Design review of a minibinder against a nucleotidyltransferase domain protein

The target was the nucleotidyltransferase domain protein from candidate division TM6 bacterium GW2011_GWF2_38_10.

Target sequence: MISQETINEAIKRLVKAYNPLQIYLYGDYAWGIPHEESSLDLLIVIEASHERIIKRGYLAFEALLGLHIPKNVVVFTKEEFNTFAQDPQSNTYEIKTKGKVLYARD

Starting binder sequence: STFGEDNPVTEEDLEELKEKFEELKALVEEAEREEALPDDDIEQFLEALDDLEYRLEKVREAMDAGELDVANYLANKVPFLVSNVKFIFMILLN

A model of the two together, with the target as the first chain:
């Protein structure tokens, strides 16, 4: 199981790496029942990006190096997040409404 | 699973990584055949699949060369990237 201390460290590193607007926790640690194999599932919202959406998560792997945790990190711009969250049946809508905000700028 | 000095990547682990890659590839190829996504999106996913395949070849090469720390690092990166690409694929599909 991933400890709260490790989650806090992961968020600190990701804030440094991405300078995000928000970070959402989803999946087992947010609304499920976490177990030993459960991943830390994070959606990061940033202001803007010059990178293709598919490549933005690569930096997260490097930022979290050494924590030895199963993880998923997806990075959207604010515009992408808001657009994808419009469909109530979408994964992004579920994250926005049921996820836990672990970090918010301001 | 995290590969390291105490749990180095094995042939069986590499085969499991390849299976996850092939599952993602099958999803993208089905979307291509059914024209379920715009051509530009399909092209981006095909590029991501090429990158992942190249990374799997690098894991194999590192293992064959006895570079276990490199093999472990590269092998840890693959499931993270596969999961990232798959999540974006599912969002764009729906």
């Amino acid at each position: 199981m991933i400890s709260q201390e490790t989650i806090n460290e992961a968020i600190k590193r990701l804030v440094k790496a991405y300078n995000p607007l928000q970070i959402y926790l989803y999946g087992d640690y947010a609304w499920g029942i976490p177990h030993e194999e459960s991943s830390l599932d994070l959606l990061i919202v940033i202001e803007a990006s010059h990178e293709r959406i598919i490549k933005r998560g690569y930096l997260a792997f490097e930022a979290l190096l050494g924590l030895h945790i199963p993880k998923n990190v997806v990075v959207f711009t604010k515009e992408e997040f808001n657009t994808f969250a419009q469909d109530p049946q979408s994964n992004t809508y579920e994250i926005k409404t049921k996820g836990k905000v672990l970090y918010a700028r301001d | 699973s995290t590969f390291g000095e105490d749990n180095p990547v094995t042939e069986e682990d590499l085969e499991e990584l390849k299976e996850k890659f092939e599952e993602l590839k099958a999803l993208v190829e089905e979307a291509e055949r059914e024209e379920a996504l715009p051509d530009d999106d399909i092209e981006q996913f095909l590029e991501a699949l090429d990158d992942l395949e190249y990374r799997l070849e690098k894991v194999r090469e590192a293992m064959d060369a006895g570079e276990l720390d490199v093999a472990n690092y590269l092998a840890n990166k693959v499931p993270f990237l596969v999961s990232n690409v798959k999540f974006i694929f599912m969002i764009l599909l729906n």

However plausible, the structures and binding effects described here were all computed, not measured.

1. The binder with A48V was predicted to underperform the starting design, which remained the incumbent. Ala48, in the binder's second helix, rested against target Ile54. Valine kept that contact and reached target Lys55, which also formed a salt bridge with binder Glu47. These added contacts did not explain the loss.

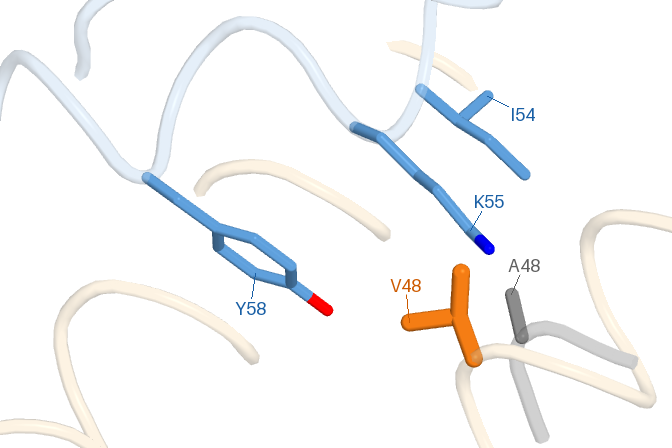
Close-up of A48V, with the old side chain gray, the new one orange, and target Ile54, Lys55 and Tyr58 blue. In every panel, a dashed line is a polar contact in that particular model; some don't hold up in repeat predictions, and the text doesn't count them.

2. The variant carrying F80V fell far short of the incumbent in predicted binding. Phe80, in the binder's third helix, lay against target Gly57, Ala60, Phe61, Lys71 and Val73. With valine, the complex could not be modelled reliably, probably because a small branched side chain could not replace the broad ring.

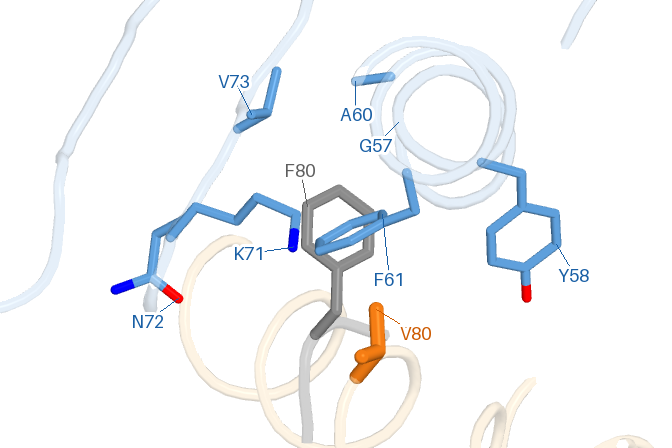
F80V with target Gly57, Ala60, Phe61, Lys71 and Val73.

3. Carrying N84I, the binder formed a far weaker predicted interaction than the incumbent did. Its third-helix Asn84 had only grazed target Ile54, Gly57, Val73 and Val74, and the variant found no dependable binding position. Isoleucine branches next to the backbone and may have fitted this space poorly.

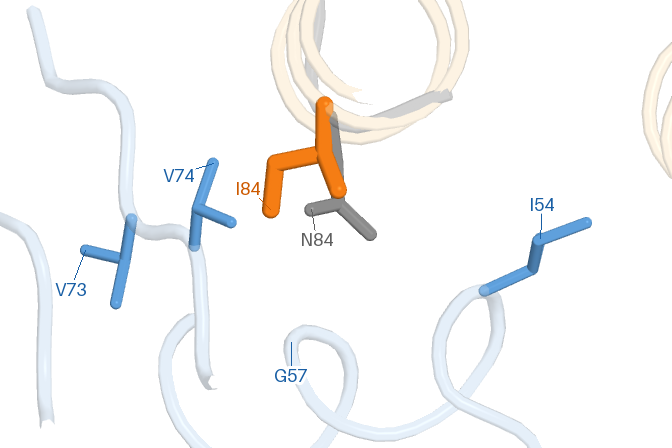
N84I laid onto the earlier design's pose, with target Ile54, Gly57, Val73 and Val74.

4. After E47D, the binder was expected to hold the target about as tightly as the incumbent did. Both acids formed a salt bridge from the binder's second helix to target Arg52, suggesting that either length could deliver the charge. The mutation was not kept.

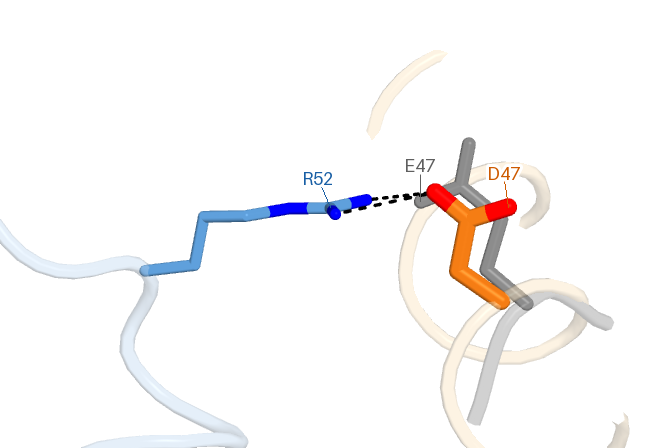
E47D with target Arg52.

5. Taking on L81Y brought a predicted loss of binding. Leucine and tyrosine both leaned from the binder's third helix onto target Tyr58, but neighbouring binder Phe80 lost contact with target Gly57. A ring bearing a polar hydroxyl may have suited this spot less well.

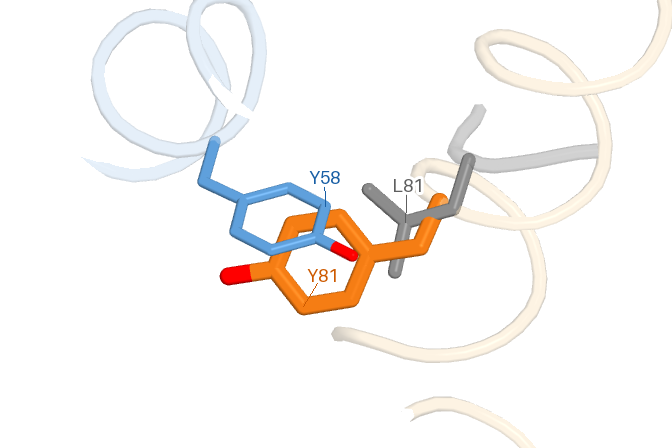
L81Y with target Tyr58.

6. The binder with T2Y matched the incumbent in predicted binding and was not carried forward. Threonine and tyrosine, in the binder's N-terminal loop, each touched target His68, so the larger side chain appeared to add little.

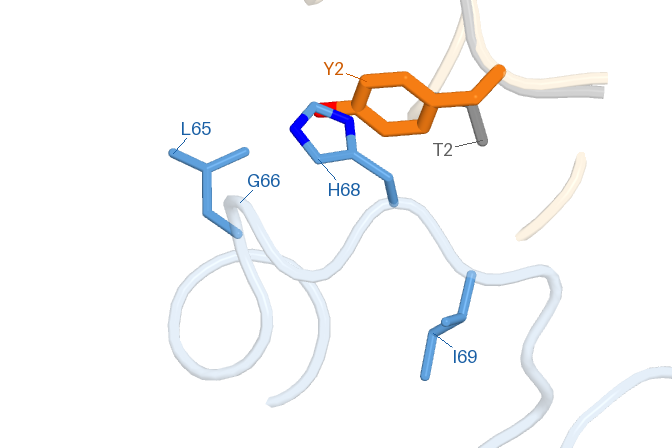
T2Y with target Leu65, Gly66, His68 and Ile69.

7. The variant carrying L92F far outperformed the incumbent in predicted binding and replaced it. Leu92, near the end of the binder's third helix, had contacted target Phe84, while phenylalanine also reached target Ile53. Covering more of this hydrophobic surface apparently outweighed the lost hydrogen bond between binder Ser83 and target Asn72.

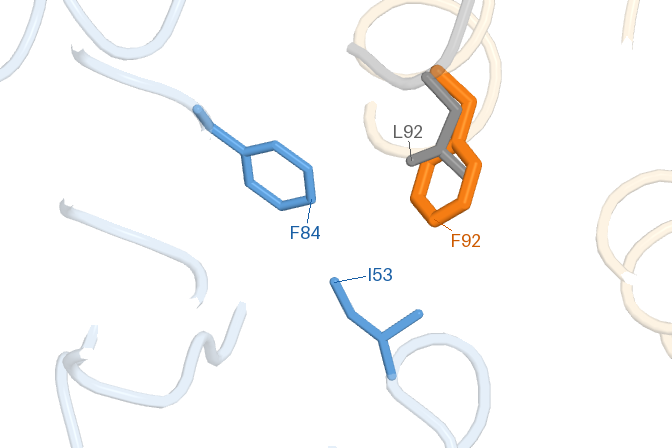
L92F with target Ile53 and Phe84.

8. With F80I, the computed interaction was far weaker than the incumbent's. Binder Phe80 had nestled among target Gly57, Phe61, Lys71 and Val73, whereas isoleucine gave no trustworthy complex. As with valine, being hydrophobic seemed insufficient without the ring's size and shape.

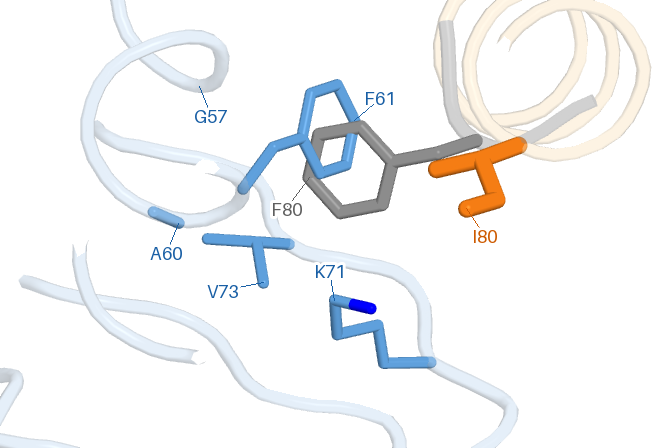
F80I with target Gly57, Phe61, Lys71 and Val73.

9. After N84L, the binder was predicted to grip more loosely than the incumbent, whose Asn84 made a hydrogen bond to the backbone of target Val73. Leucine traded that bond for packing against target Gly57, Tyr58 and Val74, while binder Phe92 lost contact with target Phe84. The forked side chain may have fitted too awkwardly to repay the trade.

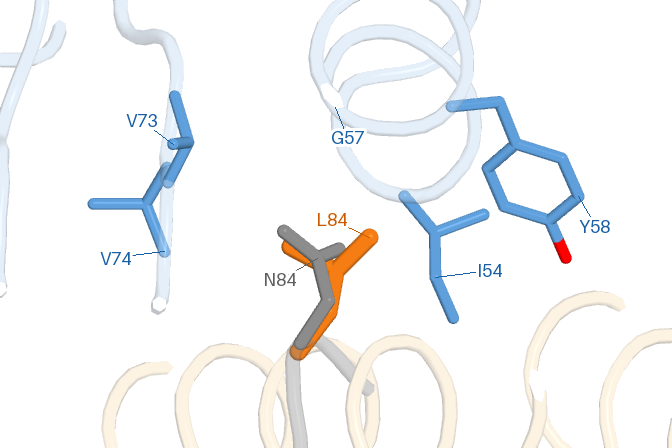
N84L with target Gly57, Tyr58, Val73 and Val74.

10. Introducing F80M resulted in a large predicted loss of binding. Methionine retained the ring's contacts with target Phe61 and Lys71 but not those with Gly57 and Val73. Binder Ser83 regained its hydrogen bond to target Asn72, apparently too little to make up for a less completely filled site.

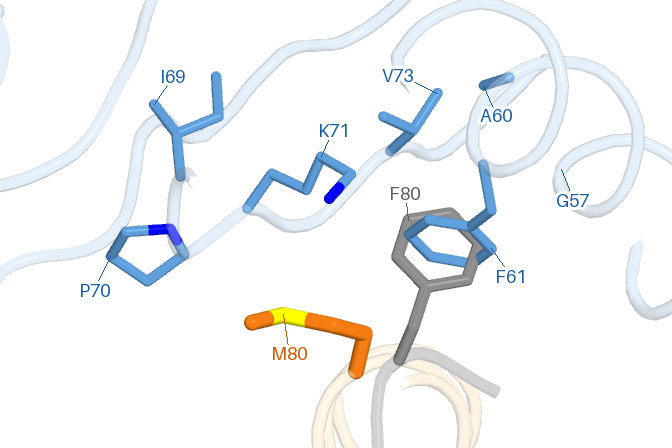
F80M with target Gly57, Phe61, Lys71 and Val73.

11. The binder with K77R underperformed the incumbent in modelled binding. Like lysine, arginine at this third-helix position lay against target Phe61 and formed a salt bridge with target Glu62. The bond from binder Ser83 to target Asn72 returned, but binder Thr2 lost target His68, and binder Tyr73 lost target Phe61 and Leu65. The bulkier charged group may have disturbed nearby packing.

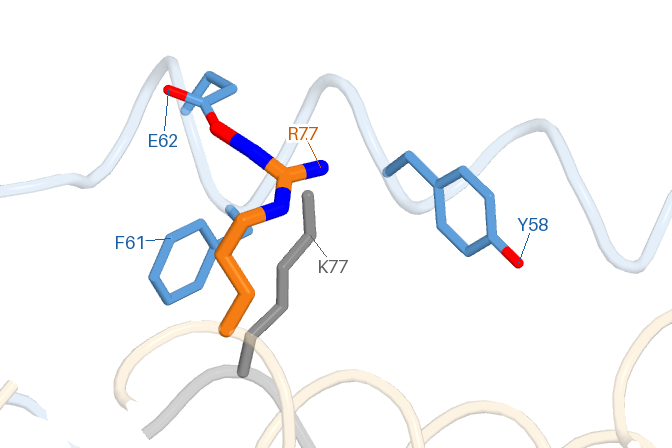
K77R with target Tyr58, Phe61 and Glu62.

12. The variant carrying R55Q outperformed the incumbent in predicted binding, so the mutation was kept alongside L92F. Both side chains, on the binder's second helix, only brushed target Tyr58, and binder Lys77 lost its salt bridge to target Glu62. The contacts did not account for the gain.

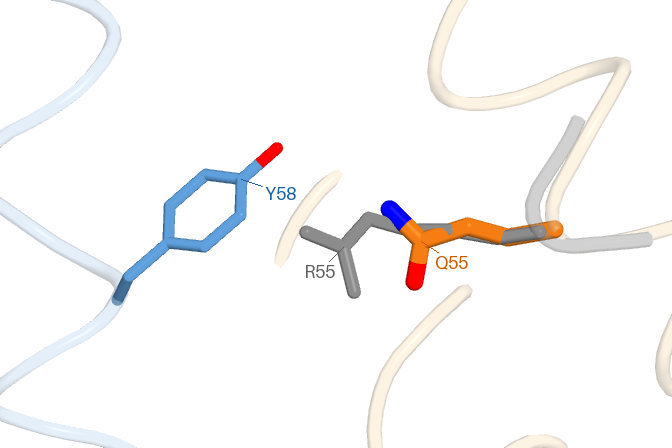
R55Q with target Tyr58.

13. Carrying N94Y, the binder formed a much weaker computed interaction than the incumbent did. Its C-terminal Asn94 had skimmed target Asp87 and Ser90, and tyrosine skimmed only Asp87. Such marginal contacts left the large loss unexplained.

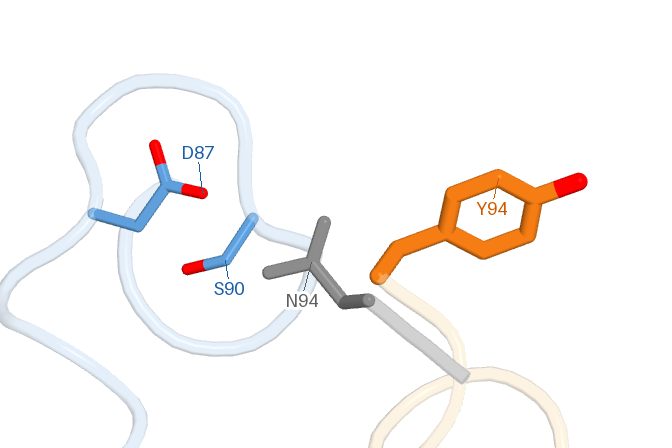
N94Y with target Asp87 and Ser90.

14. After L81Y, now on top of L92F and R55Q, the binder was again expected to hold more loosely than the incumbent. Tyrosine kept leucine's contact with target Tyr58, hydrogen-bonded to that residue's backbone and reached target Gly57. Removing water from the hydroxyl may have cost more than the bond returned.

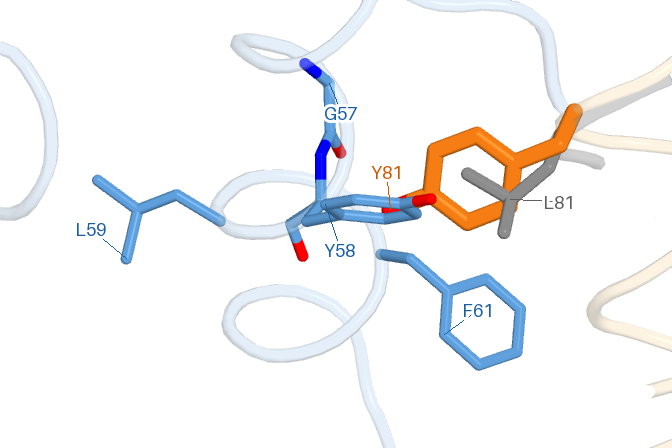
L81Y with target Gly57, Tyr58, Leu59 and Phe61.

15. The reversal F92L produced a predicted loss of binding. In this incumbent, binder Phe92 rested on target Ile53, whereas leucine touched target Phe84 instead. Together with variant 7, this suggested that the ring's value lay in reaching target Ile53.

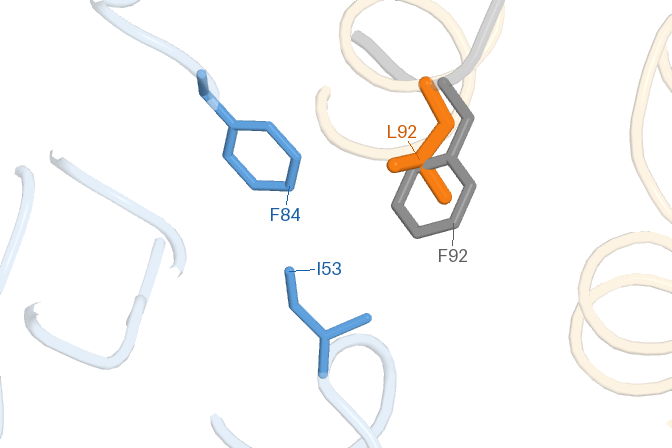
F92L with target Ile53 and Phe84.

16. The binder with L81F was predicted to match the incumbent, and leucine stayed. Phenylalanine extended the contact from target Tyr58 to Gly57 and Phe61 without evident benefit. Since a ring was tolerated, the hydroxyl became the likelier cause of tyrosine's losses.

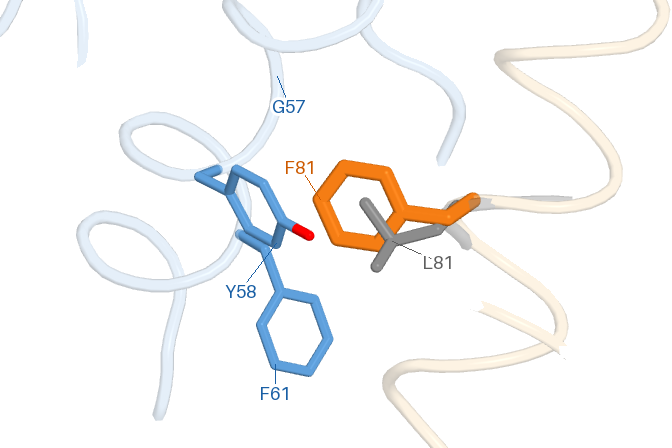
L81F with target Gly57, Tyr58 and Phe61.

17. The variant carrying N84M surpassed the incumbent in predicted binding and took its place. Methionine gave up asparagine's hydrogen bond to the backbone of target Val73 and settled against target Gly57 and Tyr58, while binder Phe87 gained contact with target Ile95. Its flexible, unbranched chain probably adapted to a space that isoleucine and leucine fitted poorly, although those were tried in earlier designs.

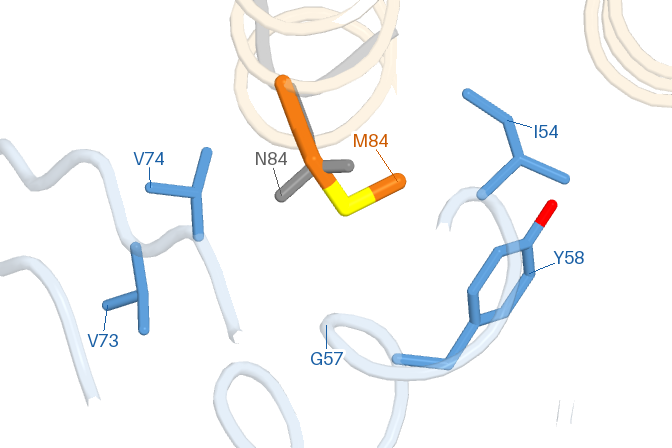
N84M with target Gly57, Tyr58, Val73 and Val74.

18. With L81N, the modelled interaction was far weaker than the incumbent's. Leucine had leaned on target Tyr58, but asparagine found no lasting partner. Binder Tyr73, Phe80 and Phe87 also lost contact with target Leu65, Asn72 and Asn91, respectively. The small polar residue seemed to remove hydrophobic support for the third helix.

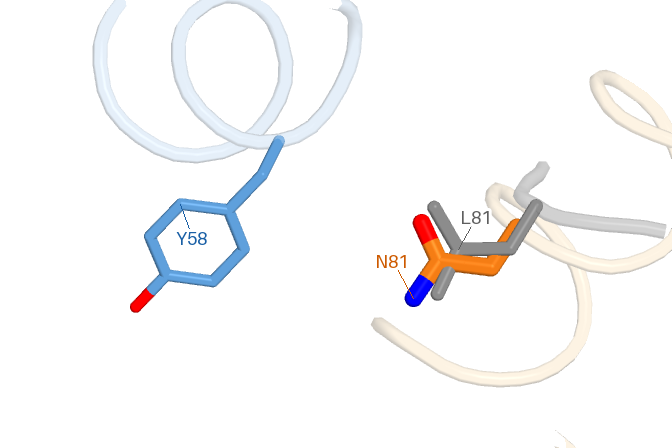
L81N with target Tyr58.

19. After I91F, the binder was predicted to hold the target far more loosely than the incumbent did. Its third-helix Ile91 had sat against target Phe76 and Phe84. The ring kept target Phe76 but exchanged Phe84 for the polar Asn91 and Thr92, and binder Phe87 lost target Ile95. Phenylalanine was perhaps too bulky for this site.

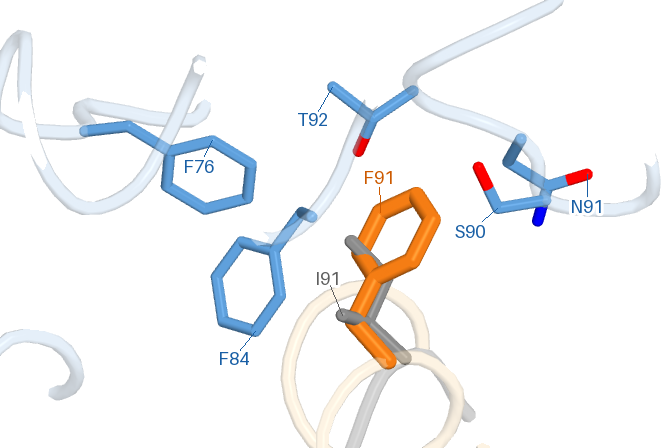
I91F with target Phe76, Phe84, Asn91 and Thr92.

The best design was variant 17, which carried R55Q, N84M and L92F. Its predicted binding was far better than that of the starting design, and its interface was modelled with confidence.

Final binder sequence: STFGEDNPVTEEDLEELKEKFEELKALVEEAEREEALPDDDIEQFLEALDDLEYQLEKVREAMDAGELDVANYLANKVPFLVSMVKFIFMIFLN

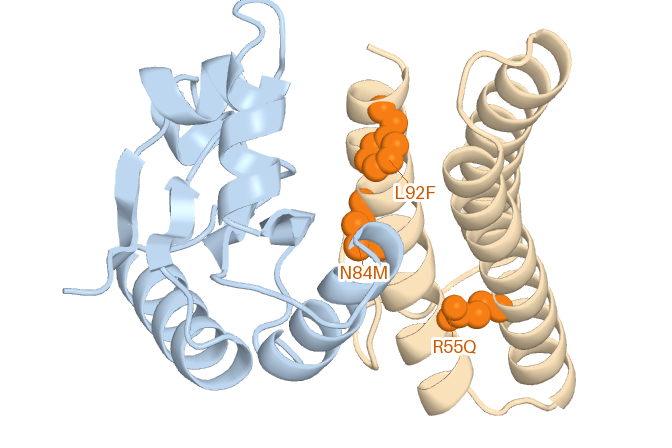
The final complex, with the target pale blue, the binder pale orange and the side chains that differ from the start as orange spheres.

The predictions favoured a largely hydrophobic face on the binder's third helix, with side-chain shape mattering at each site tested. Binder Phe80 appeared to anchor it between the target helix bearing Gly57 and Phe61 and the target strand from Lys71 to Val73. Binder position 81 favoured leucine or phenylalanine against target Tyr58, and position 84 favoured unbranched methionine against target Gly57 and Tyr58. Further along, the preferred binder residues were compact Ile91 against target Phe76 and Phe84, and aromatic Phe92 against target Ile53.

Around this core, the predictions preferred lysine to arginine at binder position 77 and, for unclear reasons, glutamine to arginine at 55. The mutations at binder positions 2 and 47 made little difference. Binder Tyr73 and Phe87 also made contacts, as did binder Asp40, Gln44, Phe45 and Asp51 along target Arg52, Ile54 and Tyr58, but none of these was varied.

The predictions argued against valine, isoleucine or methionine at binder position 80, tyrosine or asparagine at 81, branched hydrophobic residues at 84, phenylalanine at 91, valine at 48 and tyrosine at 94. Extra contacts alone were a poor guide to predicted binding, which appeared to depend more on how well each side chain fitted its site.